An arginine on a helix of Fe2+ transport system protein A stands out in the site bound here, with a lysine beside it, hydrophobic side chains around it and glutamates on a nearby helix.

The target sequence is: MDLSHVSTHQKVLIKAIHAQNVLKKRLLSLGLSVGKTVEVVETSLQKNTIKLALGFSSVALRLEEAKLIEVEALS

The starting binder is an antibody Fv: VH: QVQLQQSGPRLVRPSQTLSLTCAISGDSISRSLREWSWIRQSPSRGLEWLGRTDNFLGWTNDYAVSVKSRITVNPDTSRNQFTLQLNSVTPEDTALYYCARTSDLPPPSGFDYWGQGTLVTVSS VL: QSALTQPASVSGSPGQSITISCTGTSSDIGKYDDVSWYQQHPDKAPKVLLYDVSKRPSGVSSRFSGSKSGNTASLTISGLQAEDQADYHCSSDADGYEWVFGGGTKLTVL

Co-folded model of the target and the binder:
């Protein structure tokens, strides 16, 4: 499944990132890489965004960006 | 269908600022997964990427090292367009200027849409 | 000069195959698989032929194929036709969030 379908408070493992070019480089620079575990902490239907926890920081992605990230549910 | 329509003056004096506009139809500049670039072409240098604006994870600009000190690319979300400003031009900036889109939309395909081109001459 | 090196011109006869090279460095072609090729007829904007080294957009003939080895990418055109006479440009992703282009190759079909 892709990251855009993950529920709030669910932890997931990043299995693949289908982004290319600049977006791929930017995702990697934020620590979003294959094998990383992340938690969805917030979603916004009005902004079409999903917020992820990455240790002590967070990253907000748009749903169309999150659709490029293949994940596996944990637990 | 995505279309890019360019406008701007075709003659610029040395030391002045070259300004061009690229209007977008069939797509939105504010959406992610697209990069909006300026590319120029001259007989001596071929195609030369100058810079981009994009809204991946927020608004960001990147510029070619060769022009970084003189270039600005600005999005205008209210008019669905983006601009090139190149300061302090010399005759070496004489070229055919294009705007173009790159996308990660499946399937990604490099610079898939180009404007019609604007020949800009820098001369006294 | 251009960041990527292409031959200035190549020629071939109808029905033959030709290959156009595009040589860069370990900071662009040697590092990234985002190599694209563009065909440009006179007085027209470039049109994408190949992306990601070897992939064709919908509507592009299978006569166009691409590959890369080390720092050199190649465009091969098989079964040359008169309408293939055009300028051909390569591009690559590069370090520093830049795109780089080759100097272009003029293909003449004799």
């Amino acid at each position: 499944m892709d990251l855009s379908h993950v529920s709030t408070h669910q932890k997931v493992l990043i299995k693949a990132i289908h982004a290319q070019n600049v977006l791929k480089k930017r995702l990697l620079s934020l620590g979003l890489s294959v094998g990383k575990t992340v938690e969805v902490v917030e979603t916004s239907l009005q902004k079409n965004t999903i917020k992820l926890a990455l240790g002590f920081s967070s990253v907000a992605l748009r749903l169309e960006e999150a659709k490029l990230i293949e994940v596996e549910a944990l637990s | 269908q995505v279309q890019l329509q360019q406008s701007g003056p075709r003659l610029v004096r040395p030391s002045q600022t070259l300004s061009l506009t690229c209007a977008i139809s069939g797509d939105s500049i504010s959406r992610s997964l697209r990069e909006w670039s300026w590319i120029r072409q001259s007989p001596s240098r071929g195609l030369e990427w100058l810079g981009r604006t994009d809204n991946f994870l927020g608004w960001t600009n990147d510029y070619a090292v060769s022009v970084k000190s003189r270039i600005t690319v600005n999005p205008d979300t209210s008019r669905n367009q983006f601009t090139l400003q190149l300061n302090s031009v010399t005759p070496e900036d004489t070229a055919l200027y294009y705007c173009a889109r790159t996308s990660d939309l499946p399937p990604p395909s490099g610079f898939d849409y180009w404007g019609q081109g604007t020949l800009v001459t820098v001369s006294s | 000069q251009s960041a990527l090196t292409q031959p200035a011109s190549v020629s071939g006869s109808p029905g033959q195959s030709i290959t156009i090279s595009c040589t860069g460095t370990s900071s662009d072609i040697g590092k990234y698989d985002d190599v694209s090729w563009y065909q440009q007829h006179p007085d027209k904007a470039p049109k994408v032929l190949l992306y990601d080294v070897s992939k064709r957009p919908s509507g592009v003939s299978s006569r166009f194929s691409g590959s890369k080895s080390g720092n050199t990418a190649s465009l091969t055109i098989s079964g040359l036709q008169a309408e293939d006479q055009a300028d051909y440009h390569c591009s690559s992703d590069a370090d520093g969030y830049e795109w780089v282009f080759g100097g272009g190759t003029k293909l003449t079909v004799l």

All structures and binding effects here are model predictions, not experimental findings. Numbering is sequential along each chain, following no antibody scheme, and residues without a heavy-chain or light-chain label are the target's.

That arginine, Arg26, initially forms salt bridges with heavy-chain Asp54 and heavy-chain Asp62. The first heavy-chain loop faces Glu64 and Glu65, while light-chain loops surround Lys25. Each candidate is built on the incumbent, the best design so far, and compared with it.

With heavy-chain Arg31Lys and light-chain Asp93Asn, predicted binding is about the same. The heavy-chain salt bridge to Glu64 fades to a glancing contact, and the light-chain bridge to Lys25 becomes simple packing. New hydrogen bonds to the backbone of Asn21 and Val22 may compensate. The starting design remains the incumbent.

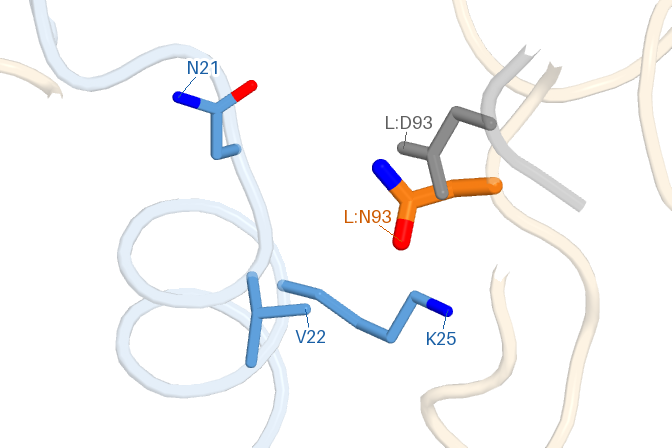
Light-chain Asp93Asn, old side chain in gray and new in orange, is shown with target Asn21, Val22 and Lys25 in blue. Dashes in these pictures mark polar contacts in a single prediction; a bond that most other predictions lack is treated as absent in the text.

For heavy-chain Arg52Phe/Phe56Tyr with light-chain Tyr32Asp, the modelled interface binds far worse. The original residues lie against Val22, Leu23 and Lys25, and their replacements cannot be placed reliably. Disturbed packing along this helix is plausible, but no single mutation can be blamed.

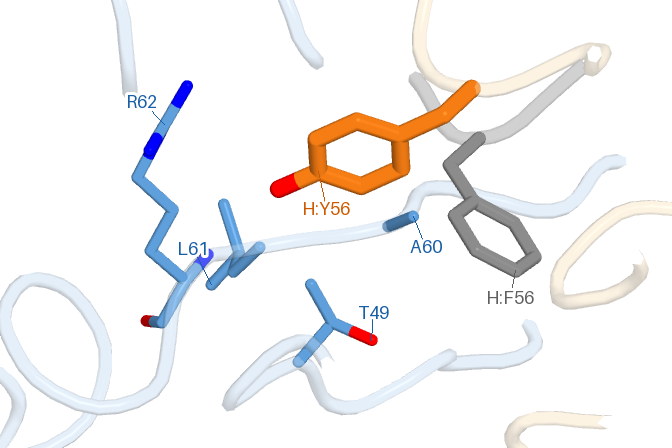
Heavy-chain Phe56Tyr appears with target Thr49, Ala60, Leu61 and Arg62, the old binder overlaid on the new pose.

Relative to the incumbent, heavy-chain Arg31Tyr/Arg52Val with light-chain Tyr32Ala is predicted to make a much poorer binder. The mutations remove a charge paired with Glu64 and shorten the side chains reaching Val22 and Lys25. Those losses may add up, although the new arrangement is uncertain.

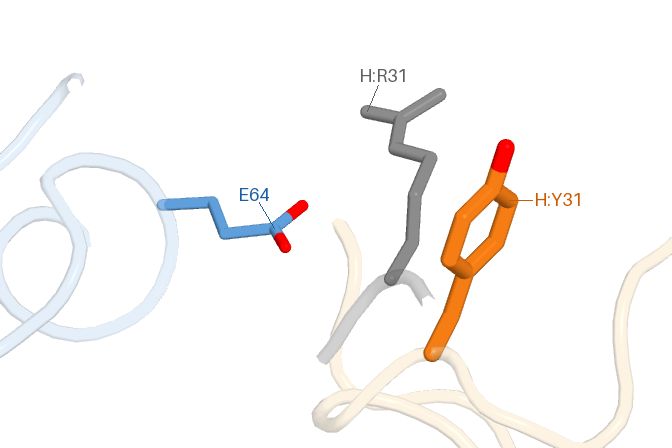
Heavy-chain Arg31Tyr is shown with target Glu64.

The candidate carrying heavy-chain Arg34Tyr and light-chain Asp93Lys shows sharply reduced computed binding. The old residues form salt bridges with Glu64 and Lys25, respectively. No dependable structure emerges, but a lysine facing Lys25 would replace attraction with repulsion.

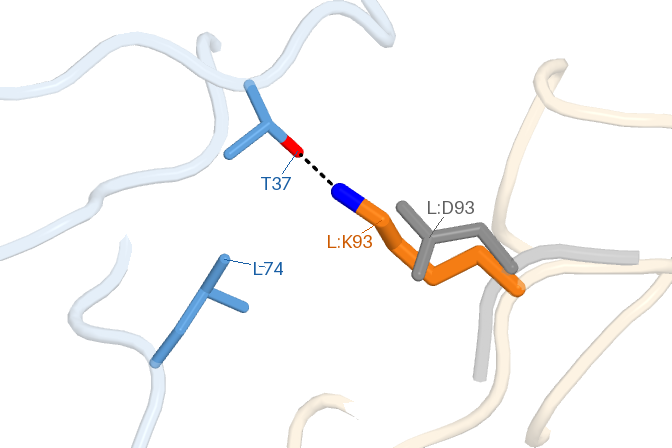
Light-chain Asp93Lys appears with target Thr37 and Leu74, the old binder overlaid on the new pose.

With heavy-chain Phe56Glu/Pro108Asp, predicted binding suffers. The phenylalanine rests against Val22 and Leu23, while the proline only grazes Gln20. The new contacts are unresolved, though a carboxylate probably suits that hydrophobic surface poorly, since it would shed water for little return.

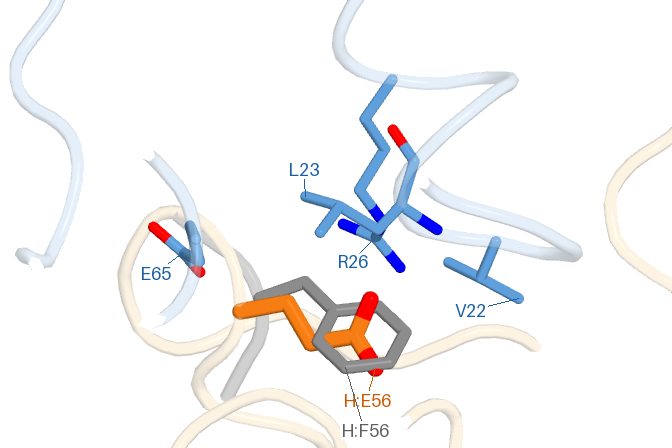
Heavy-chain Phe56Glu is shown with target Val22, Leu23, Arg26 and Glu65.

For heavy-chain Leu33Ser with light-chain Ala94Gln, the interface is expected to bind far worse. The leucine covers Glu64, Glu65 and Leu68, and the alanine's backbone hydrogen-bonds to Lys25. Serine may leave a gap and glutamine may crowd its loop, but the structure is too uncertain to tell.

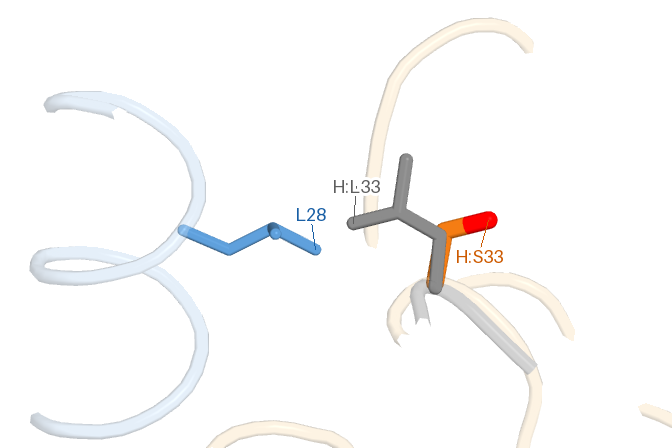
Heavy-chain Leu33Ser appears with target Leu28, the old binder overlaid on the new pose.

Compared with the incumbent, heavy-chain Asp104Gln with light-chain Asp93Asn gives a better predicted binder. The longer glutamine keeps the hydrogen bond to the Gln20 backbone and also reaches Leu23. The asparagine exchanges the Lys25 salt bridge for hydrogen bonds and settles against Asn21. Because the same light-chain mutation brings no net gain in the first candidate, the glutamine or the pairing may be responsible: a neutral amide is easier than a carboxylate to bury beside leucine. Both mutations carry forward.

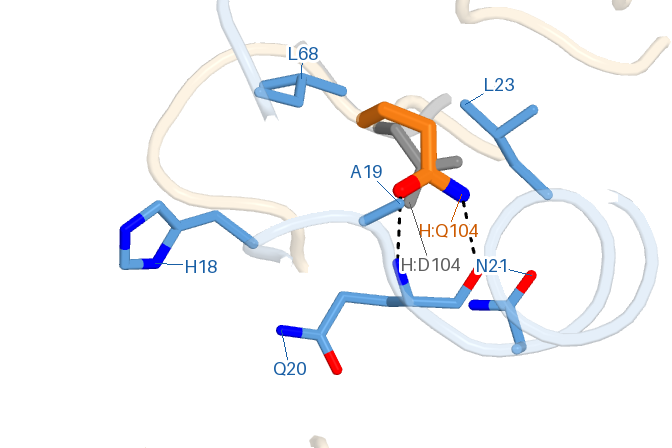
Heavy-chain Asp104Gln is shown with target Gln20, Asn21, Leu23 and Leu68.

The heavy-chain Arg31His/Phe56Leu candidate shows reduced binding in the model. Histidine loses the Glu64 salt bridge, while leucine still meets Val22 and Leu23 and adds a backbone hydrogen bond to Arg62. Neighbouring binder residues lose hydrogen bonds to Glu65, so the cost may lie partly in loop rearrangement.

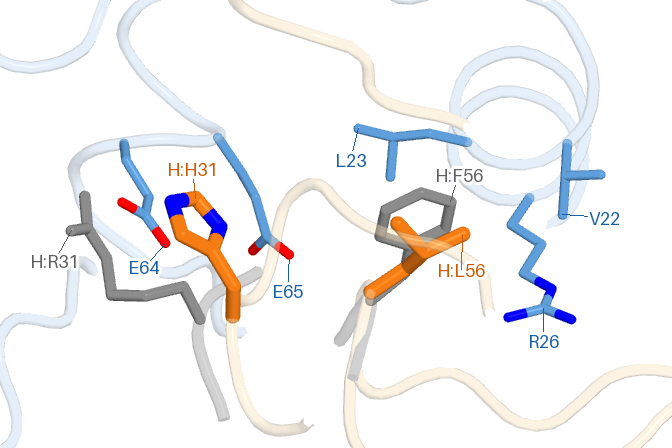
Heavy-chain Arg31His/Phe56Leu is shown with target Val22, Leu23, Arg26, Glu64 and Glu65.

With heavy-chain Arg31Ser/Leu33Asn/Phe56Glu, computed binding suffers heavily. Polar side chains replace the leucine lying along Glu64 and Glu65 and the ring covering Val22 and Leu23, and the arginine paired with Glu64 goes too. The complex cannot be modelled with confidence, but lost hydrophobic packing would fit earlier results at these positions.

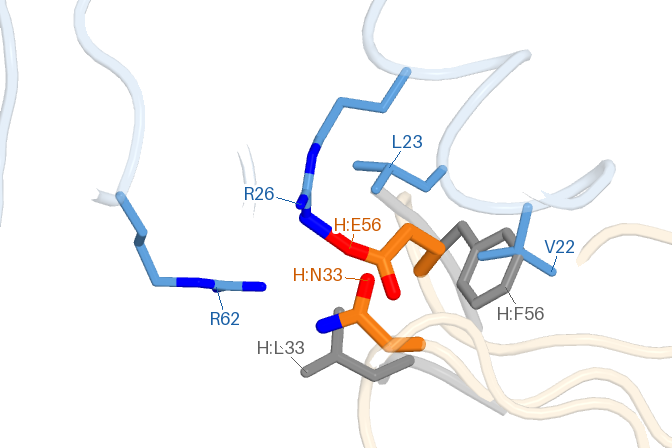
Heavy-chain Leu33Asn/Phe56Glu appears with target Val22, Leu23, Arg26 and Arg62, the old binder overlaid on the new pose.

For light-chain Asn93Asp/Trp99Val, the predicted interface binds far worse. The restored aspartate touches Asn21 but loses the hydrogen bonds to Lys25 without regaining its salt bridge. Valine fails to keep the tryptophan's contact with Asn21. Heavy-chain contacts also disappear, suggesting that the large ring may help seat both chains.

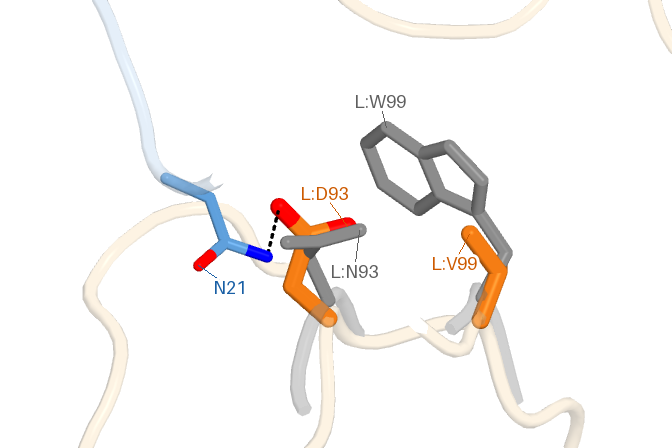
Light-chain Asn93Asp/Trp99Val appears with target Asn21, the old binder overlaid on the new pose.

Against the incumbent, light-chain Asp52Glu/Asn93Tyr is expected to make a poorer binder. Glutamate preserves the hydrogen bond to Gln20. Tyrosine spreads across Asn21, Val22 and Lys25 but gives up hydrogen bonding to that lysine, and the extra packing may not repay the loss.

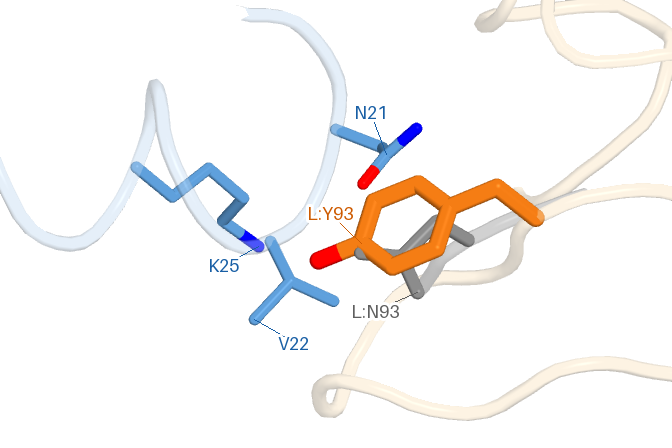
Light-chain Asn93Tyr is shown with target Asn21, Val22 and Lys25.

The candidate with heavy-chain Ser32Gly and light-chain Tyr97Val shows greatly reduced predicted binding. Of the serine's contacts with Glu64 and Glu65, glycine retains only the backbone hydrogen bond to Glu64. The tyrosine spans Val22, Lys25 and Arg26, whereas valine makes no lasting contact, probably because it is too short.

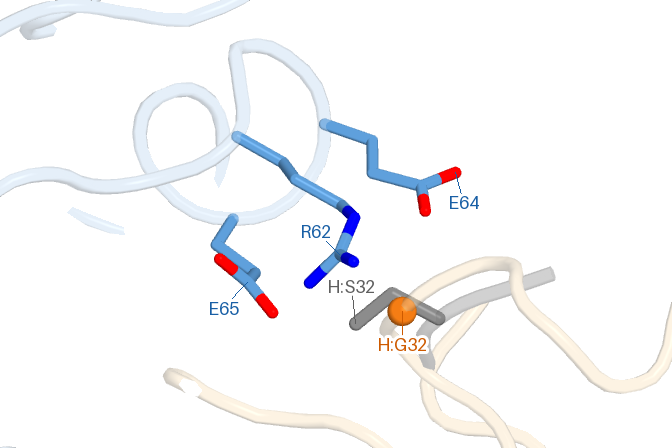
Heavy-chain Ser32Gly is shown with target Arg62, Glu64 and Glu65.

With heavy-chain Arg31Asp/Arg52Leu/Asp54Ser, modelled binding falls steeply. The mutations remove a positive charge near Arg26, but also an aspartate paired with it, and turn a partner of Glu64 negative. The charge balance may worsen overall, though no trustworthy structure is available to check.

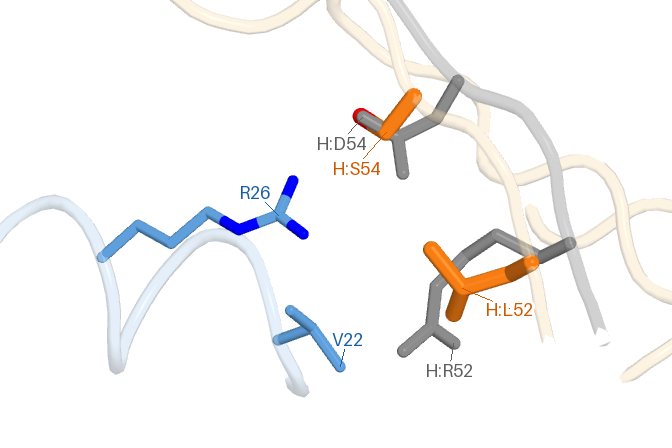
Heavy-chain Arg52Leu/Asp54Ser is shown with target Val22 and Arg26.

For heavy-chain Leu57His/Thr60Glu, the computed interface binds worse. Glutamate adds a salt bridge to Arg26. Histidine leaves the leucine's place against Leu23, Arg26 and Leu27 for Leu30 and Leu61, and hydrogen-bonds to Glu65. Burying more polar groups may cost more than they return, especially as Arg26 already has acidic partners.

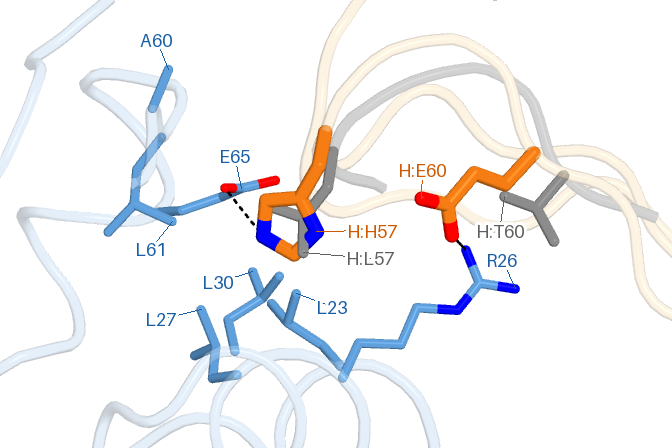
Heavy-chain Leu57His/Thr60Glu is shown with target Leu23, Arg26, Leu27, Leu30, Leu61 and Glu65.

Relative to the incumbent, heavy-chain Arg31Lys/Ser32Ala/Asn55Ser is predicted to make a better binder. Lysine gives up the Glu64 salt bridge, alanine trades hydrogen bonds to Glu64 and Glu65 for packing against Arg62 and Glu64, and the new serine maintains hydrogen bonding to Arg62. Nearby, the backbone of heavy-chain Ser30 engages Arg62, and heavy-chain Phe56 shifts from Val22 toward Arg26 and Leu27. Smaller side chains may let the loops settle more snugly, though no mutation can be credited alone. All three join the incumbent.

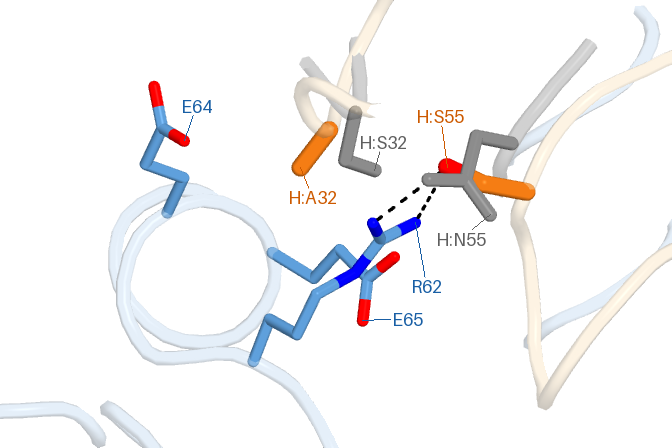
Heavy-chain Ser32Ala/Asn55Ser is shown with target Arg62, Glu64 and Glu65.

The candidate combining heavy-chain Leu33Phe/Ser109Thr with light-chain Asp95Tyr shows much weaker computed binding. Of the replaced residues, only the leucine has substantial contact, with Glu64 and Glu65. A rigid ring may not fit there, but the unresolved geometry leaves the cause open.

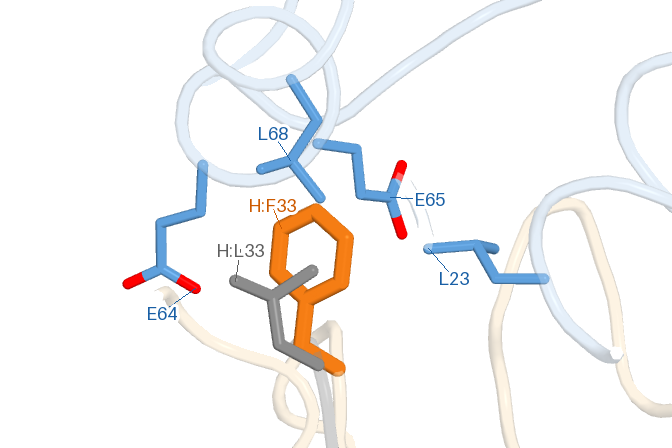
Heavy-chain Leu33Phe is shown with target Leu23, Glu64, Glu65 and Leu68.

For heavy-chain Ala32Glu/Arg52Asp/Pro108Met, the interface is predicted to bind far worse. In the incumbent, the alanine meets Arg62 and Glu64, the arginine Val22, and the proline Gln20. The new placement is unreliable, but Glu64 could repel the glutamate, and aspartate may be too short to replace the arginine's packing.

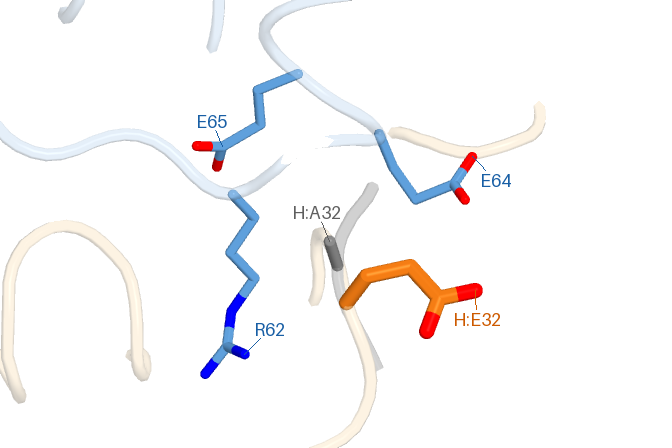
Heavy-chain Ala32Glu is shown with target Arg62, Glu64 and Glu65.

The best design overall carries heavy-chain Arg31Lys/Ser32Ala/Asn55Ser/Asp104Gln and light-chain Asp93Asn. It is predicted to bind far better than the start, with moderate confidence in its modelled interface.

Its sequence is: VH: QVQLQQSGPRLVRPSQTLSLTCAISGDSISKALREWSWIRQSPSRGLEWLGRTDSFLGWTNDYAVSVKSRITVNPDTSRNQFTLQLNSVTPEDTALYYCARTSQLPPPSGFDYWGQGTLVTVSS VL: QSALTQPASVSGSPGQSITISCTGTSSDIGKYDDVSWYQQHPDKAPKVLLYDVSKRPSGVSSRFSGSKSGNTASLTISGLQAEDQADYHCSSNADGYEWVFGGGTKLTVL

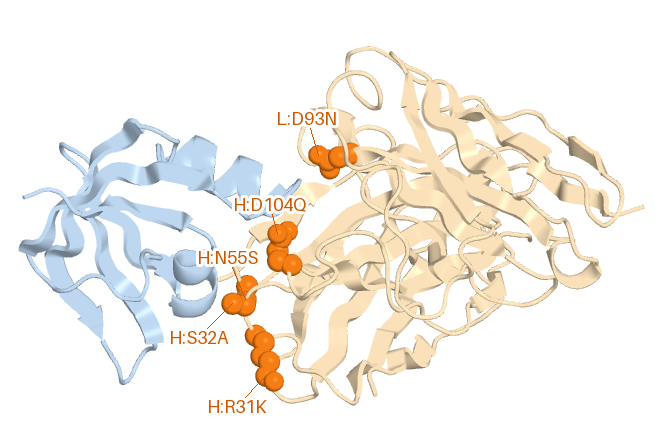
The whole final complex shows the target in pale blue, the binder in pale orange and side chains that differ from the start as orange spheres.

Against this target, the predictions favor a hydrophobic centre with well-matched polar partners around it. Heavy-chain Phe56 covers Leu23, Leu27, Leu30 and Leu61, supported by leucines at heavy-chain positions 33 and 57. Aspartates at heavy-chain positions 54 and 62 pair with Arg26. Tyrosines at light-chain positions 32 and 97 lie against Lys25, and light-chain Trp99 meets Asn21. Neutral amides are favored together at heavy-chain 104 and light-chain 93, hydrogen-bonding to Gln20 and Lys25, as are small side chains at heavy-chain 32 and 55 beside Arg62.

The predictions disfavor shrinking those aromatics, making the hydrophobic positions polar, or placing like charges opposite Lys25 and Glu64. Every candidate replacing heavy-chain Arg52 also fares badly, despite that residue's closeness to Arg26. These lessons come from grouped mutations and remain inferences, but they suggest that close fit and hydrogen bonding matter more here than additional salt bridges.